# Fitting an antibody to a charged sheet and loop on a thioesterase

The site on this Lachnospiraceae bacterium thioesterase mixed aromatic and aliphatic side chains with acids and bases, on β-strands and adjoining loops. A binder had to cover the nonpolar surface without stranding the charges beside it.

Target sequence: MRKFWQRKKYSMEEGIKGRAESIVTPDKTAISMKSGNLPVYATPAVVALMEQASYESVAPYLEDGEATVGVSMEVKHIAATHENRKVWAESTLTAVDGRRLLFEVIAYDEDKCIAKGSHERVVINIEKFMGK

Starting antibody Fv: VH: EVQLQESGPSLVKPSQTLSLTCSVTGDSITSHYYSWIRKFPGNKLEYMGYIDDSGGTYYHPSLKSRISITRDTSKNQYYLQLNSVTTEDTATYYCARNPGYYWGQGTSVTVSS VL: DIVLTQSPATLSVTPGDSVSLSCRASQSIMTALHWYQQKSHESPRLLIKYASELVSGIPSRFSGSGSGTDFTLSINSVETEDFGMYFCQQGYENPYTFGGGTKLEIK

Folding the sequences together gives this model.
Amino acid sequence: MRKFWQRKKYSMEEGIKGRAESIVTPDKTAISMKSGNLPVYATPAVVALMEQASYESVAPYLEDGEATVGVSMEVKHIAATHENRKVWAESTLTAVDGRRLLFEVIAYDEDKCIAKGSHERVVINIEKFMGK
Amino acid sequence: EVQLQESGPSLVKPSQTLSLTCSVTGDSITSHYYSWIRKFPGNKLEYMGYIDDSGGTYYHPSLKSRISITRDTSKNQYYLQLNSVTTEDTATYYCARNPGYYWGQGTSVTVSS
Amino acid sequence: DIVLTQSPATLSVTPGDSVSLSCRASQSIMTALHWYQQKSHESPRLLIKYASELVSGIPSRFSGSGSGTDFTLSINSVETEDFGMYFCQQGYENPYTFGGGTKLEIK
């Protein structure tokens, strides 16, 4: 029987939290990212920030040679944020089903919640995923 | 330093319109969301609504038919109008900057004949 | 509307006691929960923002914890100036709502 598998110090469990922070620079506006015509924080940029919070939160729990890849993002971007404002996203790992990881995600600026939703990632072997 | 101050009548008759002013110093009202919140007798707080940094508004559904929040950016003031008041609108009214980081001192408004 | 239920309604304590005040949301609000103190004849004062972030100038004996639906405001070694009303407020979705409050009073 295989009994010598080395376990990571931490186990991947529900409740793992992540956070990512940013400033709305000109390159992250809707007009710059071609996701709209206004110089406000782009929805794709909000999504990227939420993804960052999520994948960074679970990185310490992965085995060598593993990563996660995003599978879906369901988000409502419910308020605008102007240039030069601080923003951040937070994630909570809400389900682990084998290699599948489900997150609840939220983003804020200094005044309010600006976005909320859910995000799914899958744990992959990097070498296998990239085709050796 | 950001400061908010409410002003307006302390007594309003039933069926009339309550009109309040919030004067803001130390910040532009176009830089953040600004809100109206009231506290009823018995310590119950109600978030009435806000005006966003672009002048758009949100109102509590129970007030939607009779509330209006407006602003004058040249005076750095924003306003509450509450139409058709009843004695149930008796409360202390506060202006505040979201997420409630700065509050005015509050103004007590009584609705009575 | 998201209902916030605060308990207990009243908490009677002696200065020096450590206490916890509960706020429960009717649905997940993640970390979009703020705590206020209101003393007699004063405006509300923000203590904790986004569930756990202590506001600058608030004494470190105050702390917040929780996410999702269950939130706690903790006061380590209550001081006489801490007596008054405590409210939670959610900023997750409109309409924003407050809890019913907890009165912290001297025993």
């Amino acid at each position: 029987m295989r009994k010598f598998w080395q376990r990571k110090k931490y186990s991947m469990e529900e409740g793992i939290k992540g956070r990512a922070e940013s400033i709305v620079t000109p390159d992250k506006t809707a007009i710059s990212m071609k996701s709209g015509n206004l110089p406000v924080y782009a929805t794709p940029a909000v999504v990227a920030l939420m993804e960052q919070a999520s994948y960074e939160s679970v990185a310490p729990y992965l085995e060598d040679g593993e990563a996660t890849v995003g599978v879906s993002m369901e988000v409502k971007h419910i308020a605008a944020t102007h240039e030069n404002r601080k923003v951040w996203a937070e994630s909570t790992l809400t389900a682990v089903d084998g290699r599948r990881l489900l997150f609840e995600v939220i983003a804020y600026d200094e005044d309010k919640c600006i976005a909320k939703g859910s995000h799914e990632r899958v744990v992959i072997n990097i070498e296998k995923f990239m085709g050796k | 330093e950001v400061q908010l101050q409410e002003s307006g009548p302390s007594l309003v008759k039933p069926s009339q319109t309550l009109s309040l002013t919030c004067s803001v110093t130390g910040d532009s009202i176009t830089s953040h969301y600004y809100s109206w919140i009231r506290k009823f007798p018995g310590n119950k707080l109600e978030y009435m609504g806000y005006i966003d940094d672009s002048g758009g508004t949100y109102y509590h559904p129970s007030l939607k038919s009779r509330i209006s929040i407006t602003r004058d950016t040249s005076k750095n003031q924003y306003y509450l109008q509450l139409n058709s008041v009843t004695t149930e609108d008796t409360a202390t009214y506060y202006c505040a900057r979201n997420p409630g980081y700065y509050w005015g001192q509050g103004t007590s408004v009584t609705v009575s004949s | 509307d998201i209902v916030l239920t605060q308990s207990p309604a009243t908490l009677s304590v002696t200065p020096g006691d450590s206490v916890s005040l509960s706020c429960r949301a009717s649905q997940s609000i993640m970390t979009a929960l703020h705590w206020y103190q209101q003393k007699s004849h004063e405006s509300p004062r923000l203590l904790i923002k986004y569930a756990s972030e202590l506001v600058s100038g608030i004494p470190s004996r105050f702390s917040g914890s929780g996410s999702g639906t269950d939130f706690t405001l903790s006061i380590n070694s209550v001081e006489t100036e801490d007596f008054g009303m405590y409210f939670c407020q959610q900023g997750y979705e409109n309409p924003y709502t407050f809890g019913g409050g907890t009165k912290l009073e001297i025993k």

All structures and outcomes here were computed, and experiments might show different binding effects. H: and L: mark the binder's heavy and light chains, each numbered sequentially, and unprefixed residues belong to the target. Each trial made swaps in the template, the best design up to that point.

## Trial 1

L:Y92G/L:Y96K made the modelled interaction much weaker. In CDR-L3, L:Tyr92 had rested against Ile106 and Lys116, with a backbone hydrogen bond to the latter, and glycine kept only glancing contacts. Position 96 contributed little before or after, so the missing ring was the likelier cause.

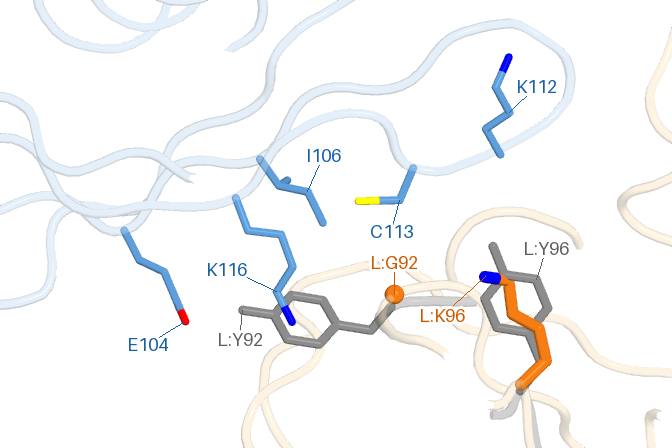
L:Y92G/L:Y96K near Ile106, Lys112 and Lys116, with old side chains gray, new ones orange and target residues blue. Dashes in these pictures mark polar contacts in a single prediction; the discussion ignores those that don't recur across predictions.

## Trial 2

H:N98Q/L:E93D ranked higher and became the template. The shorter L:Asp93 kept the salt bridge to Lys116, while H:Gln98 in CDR-H3 loosened its contact with Asp111. Elsewhere, H:Pro99 met Asp111 and L:Tyr50 hydrogen-bonded to the Lys112 backbone, but H:Asp53 lost its salt bridge to Arg85. These exchanges did not clearly explain the gain.

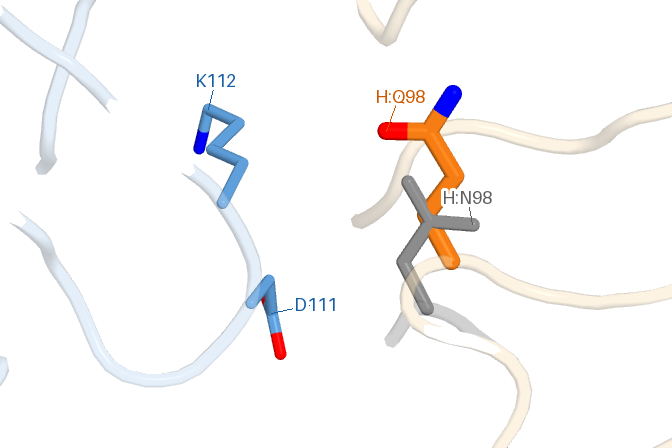
H:N98Q beside Asp111 and Lys112.

## Trial 3

With H:S31N/L:I29L/L:Y50F, the modelled interface improved, and all three swaps were carried forward. In CDR-L2, L:Phe50 gave up tyrosine's hydrogen bonds to the Asp109 and Lys112 backbone, stayed against Trp88 and Tyr108, and added contact along Glu110 to Lys112. L:Thr31 gained a backbone hydrogen bond to Tyr108. Losing the hydroxyl may have let the light chain settle better, though the two marginal contacts, H:Asn31 and L:Leu29, could also have helped.

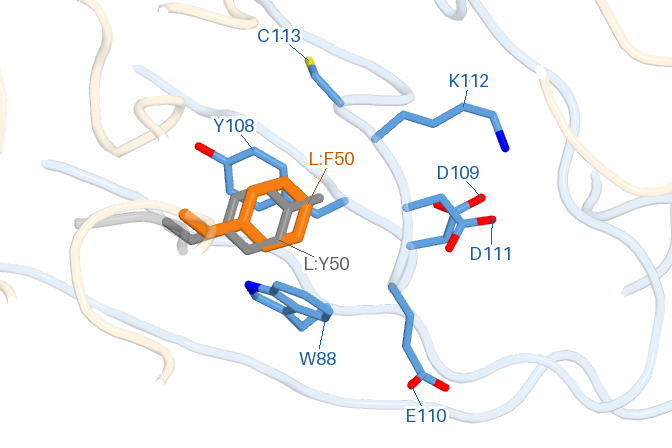
L:Y50F with Trp88, Tyr108 and Asp109 to Cys113.

## Trial 4

H:Q98Y/L:F50Y was expected to reduce affinity. The restored hydroxyl recovered its hydrogen bonds and H:Tyr98 leaned on Lys112, but the L:Thr31 backbone bond to Tyr108 and the H:Pro99 contact with Asp111 disappeared. This partly reversed the previous trial's changes, supporting a preference for phenylalanine without isolating it.

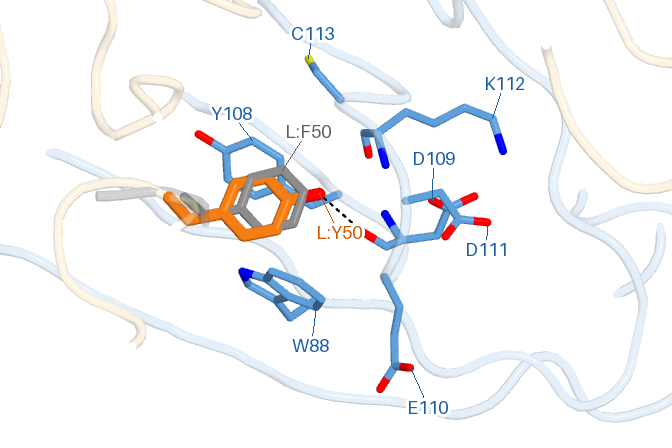
L:F50Y with Trp88, Tyr108 and Asp109 to Cys113.

## Trial 5

The modelled interface deteriorated with H:P99F/H:Y101F/L:D93G. H:Phe101 lacked the hydroxyl that had bonded to the Glu110 backbone, and L:Gly93 could not pair with Lys116. H:Phe99 reached Asp111 and Lys112, but the pose shifted, and new CDR-H1 contacts apparently failed to repay the polar losses.

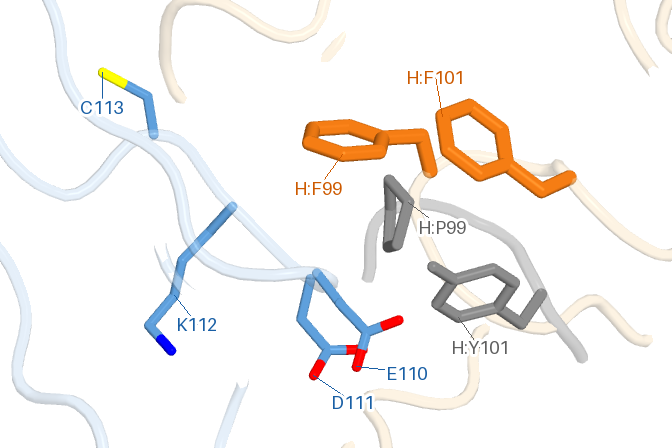
H:P99F/H:Y101F beside Glu110, Asp111 and Lys112.

## Trial 6

H:P99K/L:T31L/L:A32L ranked far lower, and the complex could not be modelled reliably. In the template's CDR-L1, L:Thr31 had hydrogen-bonded to Glu90 and Tyr108, and L:Ala32 had nestled against Tyr108. Leucines plausibly removed a polar anchor and crowded the ring, although the lysine replacing H:Pro99 near Asp111 could share the blame.

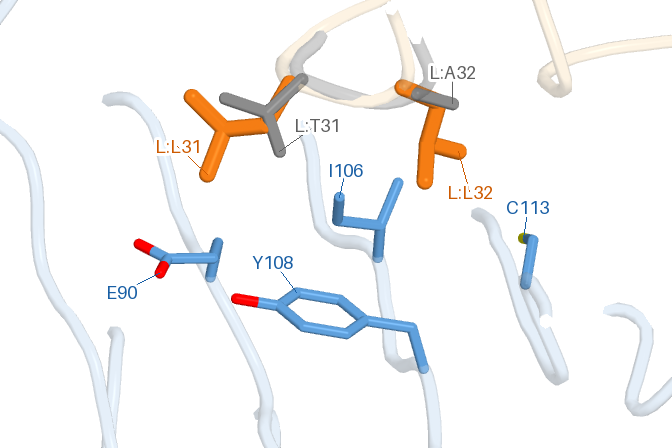
L:T31L/L:A32L near Glu90, Ile106 and Tyr108.

## Trial 7

L:A32F/L:F50M/L:E53Y was expected to reduce affinity sharply, and the binder's placement became uncertain. The swaps enlarged the alanine against Tyr108, removed the ring against Trp88 and Tyr108, and added bulk at the fringe of Trp88. Crowding at L:32 was again a possible cause.

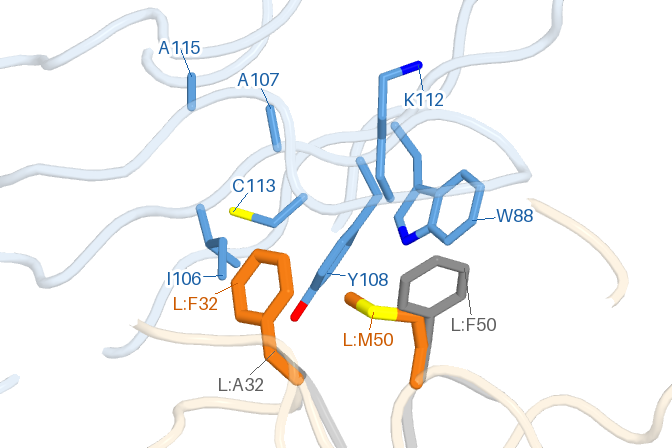
L:F50M/L:A32F near Trp88 and Tyr108, with the variant superimposed on the earlier design's pose.

## Trial 8

The modelled interaction got weaker with H:P99A/L:S28D. H:Ala99 touched Glu110 and gained a backbone hydrogen bond to Asp111, but L:Asp28 brought a negative charge close to Glu104. Repulsion there may have explained why CDR-L1 lost its Ser91 contact and a backbone bond to Tyr108.

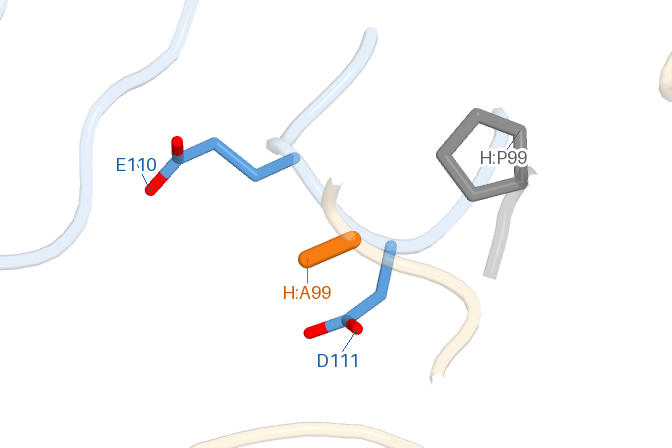
H:P99A beside Glu110 and Asp111, with the old binder superimposed on the new pose.

## Trial 9

L:L29V/L:M30I ranked much lower. L:Met30 had stretched across Ser91, Glu104, Val105 and Ile106, whereas isoleucine reached only Glu104 and Ile106. L:Val29 also lost leucine's faint contact with Tyr108. Shorter, β-branched side chains seemed to cover these strands poorly.

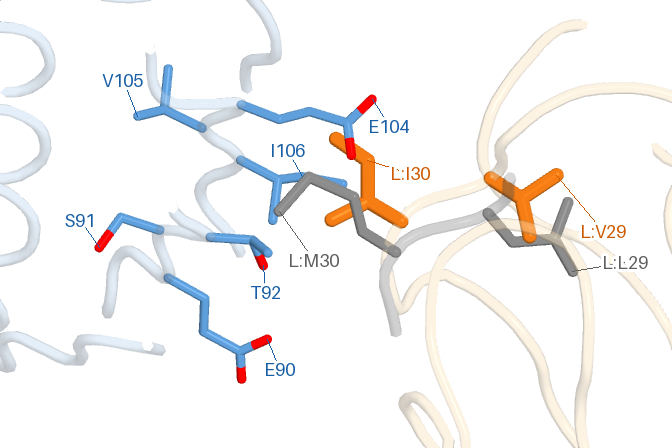
L:M30I/L:L29V near Ser91, Glu104, Val105 and Ile106.

## Trial 10

H:P99G/L:G91F was expected to enhance affinity and became the template. Unlike proline, glycine has a backbone NH, and H:Gly99 formed a main-chain hydrogen bond with the Asp111 backbone. In CDR-L3, L:Phe91 lay against Tyr108 and Lys112, where glycine had only grazed Cys113. L:Phe50 lost contact with Glu110 and Lys112, but the new bond, the new ring or both apparently outweighed this.

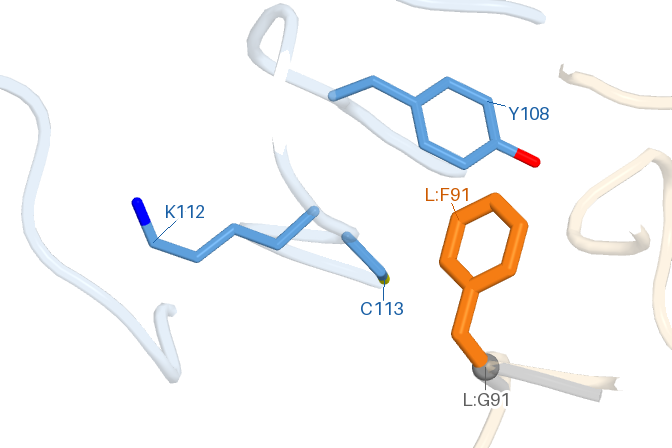
L:G91F with Tyr108, Lys112 and Cys113.

## Trial 11

H:D53R/L:T31D caused the modelled interface to deteriorate badly. In CDR-H2, H:Arg53 kept aspartate's hydrogen bond to His82. L:Asp31, however, replaced threonine's side-chain hydrogen bonds with a negative charge beside Glu90, probably the main cost. Heavy-chain hydrogen bonds to Arg85 and Asp111 were also lost.

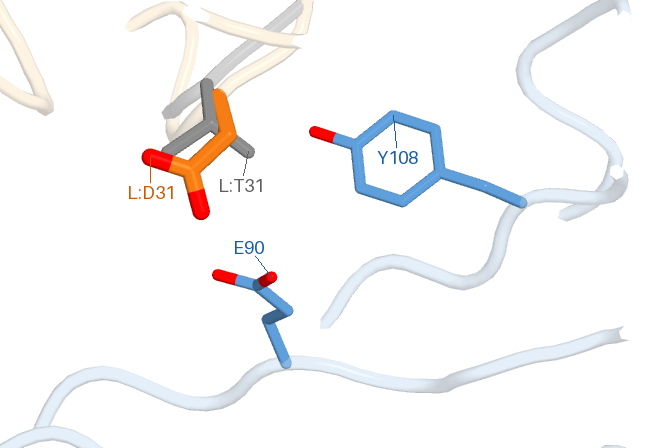
L:T31D beside Glu90 and Tyr108.

## Trial 12

A much weaker modelled interaction followed H:G99L/L:D93G. H:Leu99 touched Asp111 and Lys112 but forfeited the main-chain bond, and L:Phe91 lost Lys112, suggesting that leucine had intruded on its space. Removing L:Asp93 also broke the Lys116 salt bridge.

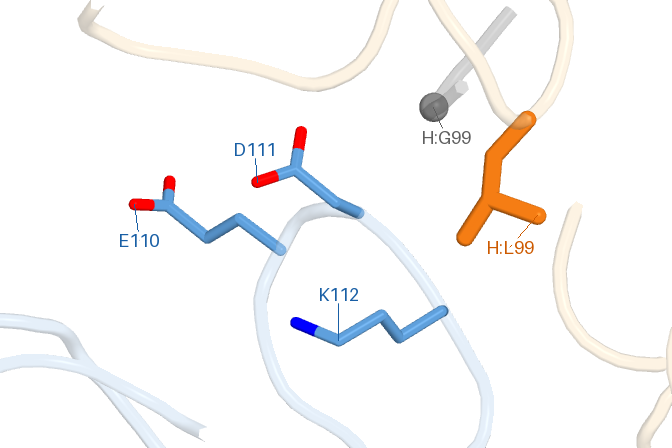
H:G99L beside Glu110, Asp111 and Lys112.

## Trial 13

H:H32Y/L:M30T ranked lower. In CDR-H1, tyrosine lay against Arg85 and Asp111 but lacked histidine's hydrogen bond to Asp111. L:Thr30 retained only Ile106 from methionine's broad footprint, again suggesting that reach mattered there.

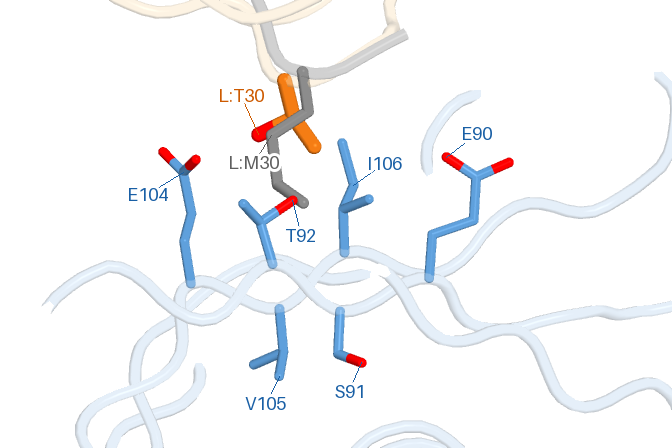
L:M30T near Ser91, Glu104, Val105 and Ile106.

## Trial 14

Predicted affinity fell steeply with H:Q98E/L:M30Y/L:F50I, and no dependable binding orientation emerged. The swaps put an acid where glutamine had brushed Asp111, a rigid ring in place of flexible methionine, and a branched aliphatic group where phenylalanine had met Trp88 and Tyr108. Any of these could have been responsible.

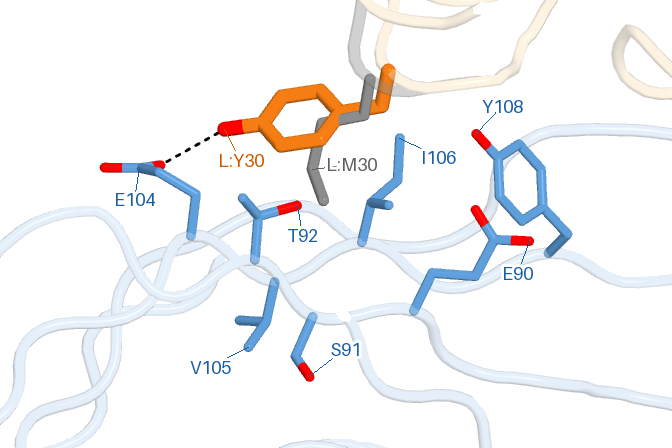
L:M30Y near Ser91, Glu104, Val105 and Ile106.

## Trial 15

With H:N31R/L:T31N/L:F50Y, the modelled interaction got weaker. H:Arg31 kept the backbone bond to Arg85 but placed two positive charges together. L:Asn31 still hydrogen-bonded to Glu90 and Tyr108, yet lacked threonine's close fit against Glu90 and backbone bond to Tyr108. L:Tyr50 added no contact, and H:Gly99 lost its bond to Asp111.

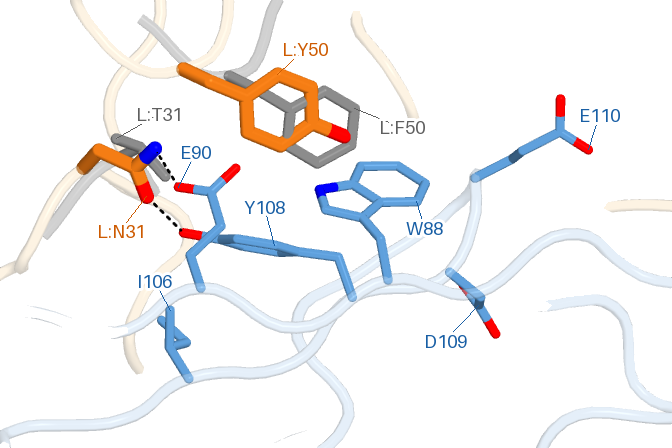
L:F50Y/L:T31N with Trp88, Glu90 and Tyr108.

## Trial 16

H:Y33T/H:G99F ranked far below the template. H:Thr33 gained a backbone bond to Asp111 but surrendered tyrosine's contacts with Ala79 and Lys112. H:Phe99 spread along Glu110 to Lys112, and, as with leucine, both its main-chain bond and the L:Phe91 contact with Lys112 vanished.

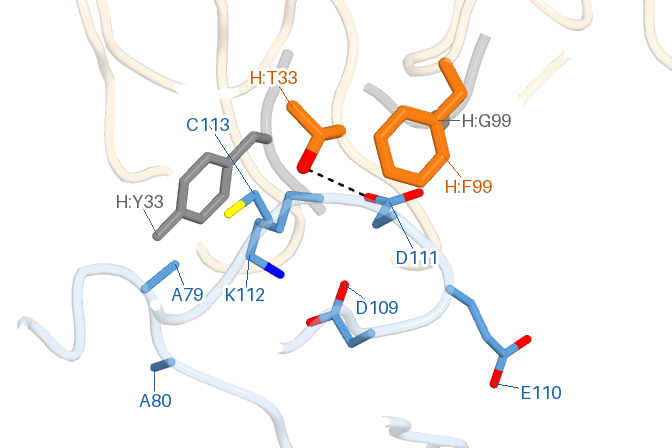
H:G99F/H:Y33T near Ala79 and Glu110 to Lys112.

## Trial 17

H:Q98R/H:G99S/L:Y92F was expected to reduce affinity greatly. L:Phe92 preserved tyrosine's contacts with Ile106 and Lys116, which pointed toward the heavy-chain swaps. H:Arg98 pressed against Lys112, even the small H:Ser99 lacked glycine's main-chain bond, and L:Phe91 again lost Lys112.

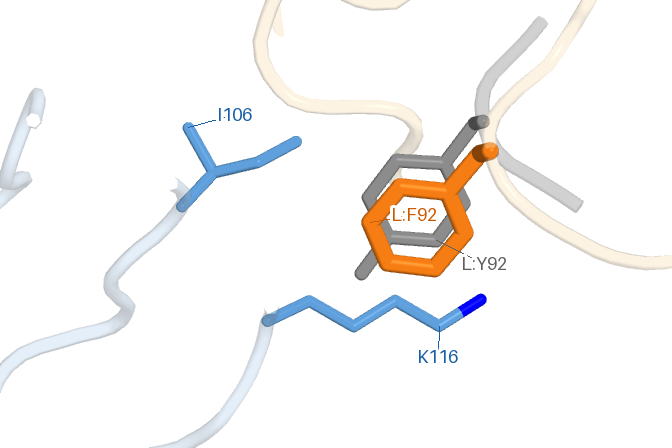
L:Y92F beside Ile106 and Lys116.

## The final design

The best design came from trial 10 and carried H:S31N/H:N98Q/H:P99G and L:I29L/L:Y50F/L:G91F/L:E93D. It ranked far above the start, and its interface was predicted with confidence.

Final sequences: VH: EVQLQESGPSLVKPSQTLSLTCSVTGDSITNHYYSWIRKFPGNKLEYMGYIDDSGGTYYHPSLKSRISITRDTSKNQYYLQLNSVTTEDTATYYCARQGGYYWGQGTSVTVSS VL: DIVLTQSPATLSVTPGDSVSLSCRASQSLMTALHWYQQKSHESPRLLIKFASELVSGIPSRFSGSGSGTDFTLSINSVETEDFGMYFCQQFYDNPYTFGGGTKLEIK

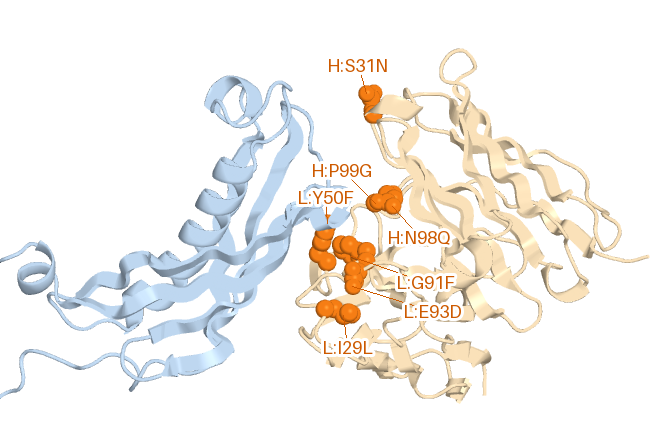
The final complex, with the target pale blue, the binder pale orange and side chains that differ from the start as orange spheres.

## What the predictions favored

On the strands, the predictions favored aromatic cover: L:Phe50 against Trp88 and Tyr108, L:Phe91 against Tyr108 and Lys112, and a ring at L:92 against Ile106 and Lys116. Beside these they favored a long, flexible methionine at L:30, threonine at L:31 bonding to Glu90 and Tyr108, a small residue at L:32, and aspartate at L:93 paired with Lys116.

At the loops, they favored glycine at H:99 and histidine at H:32, both hydrogen-bonded to Asp111, with H:Tyr33 covering Ala79 and Lys112.

The features to avoid were acids facing Glu90 or Glu104, arginine beside Arg85, β-branching at L:30, and bulk at L:32 or H:99. Because every trial combined swaps, each single-position preference remained an inference.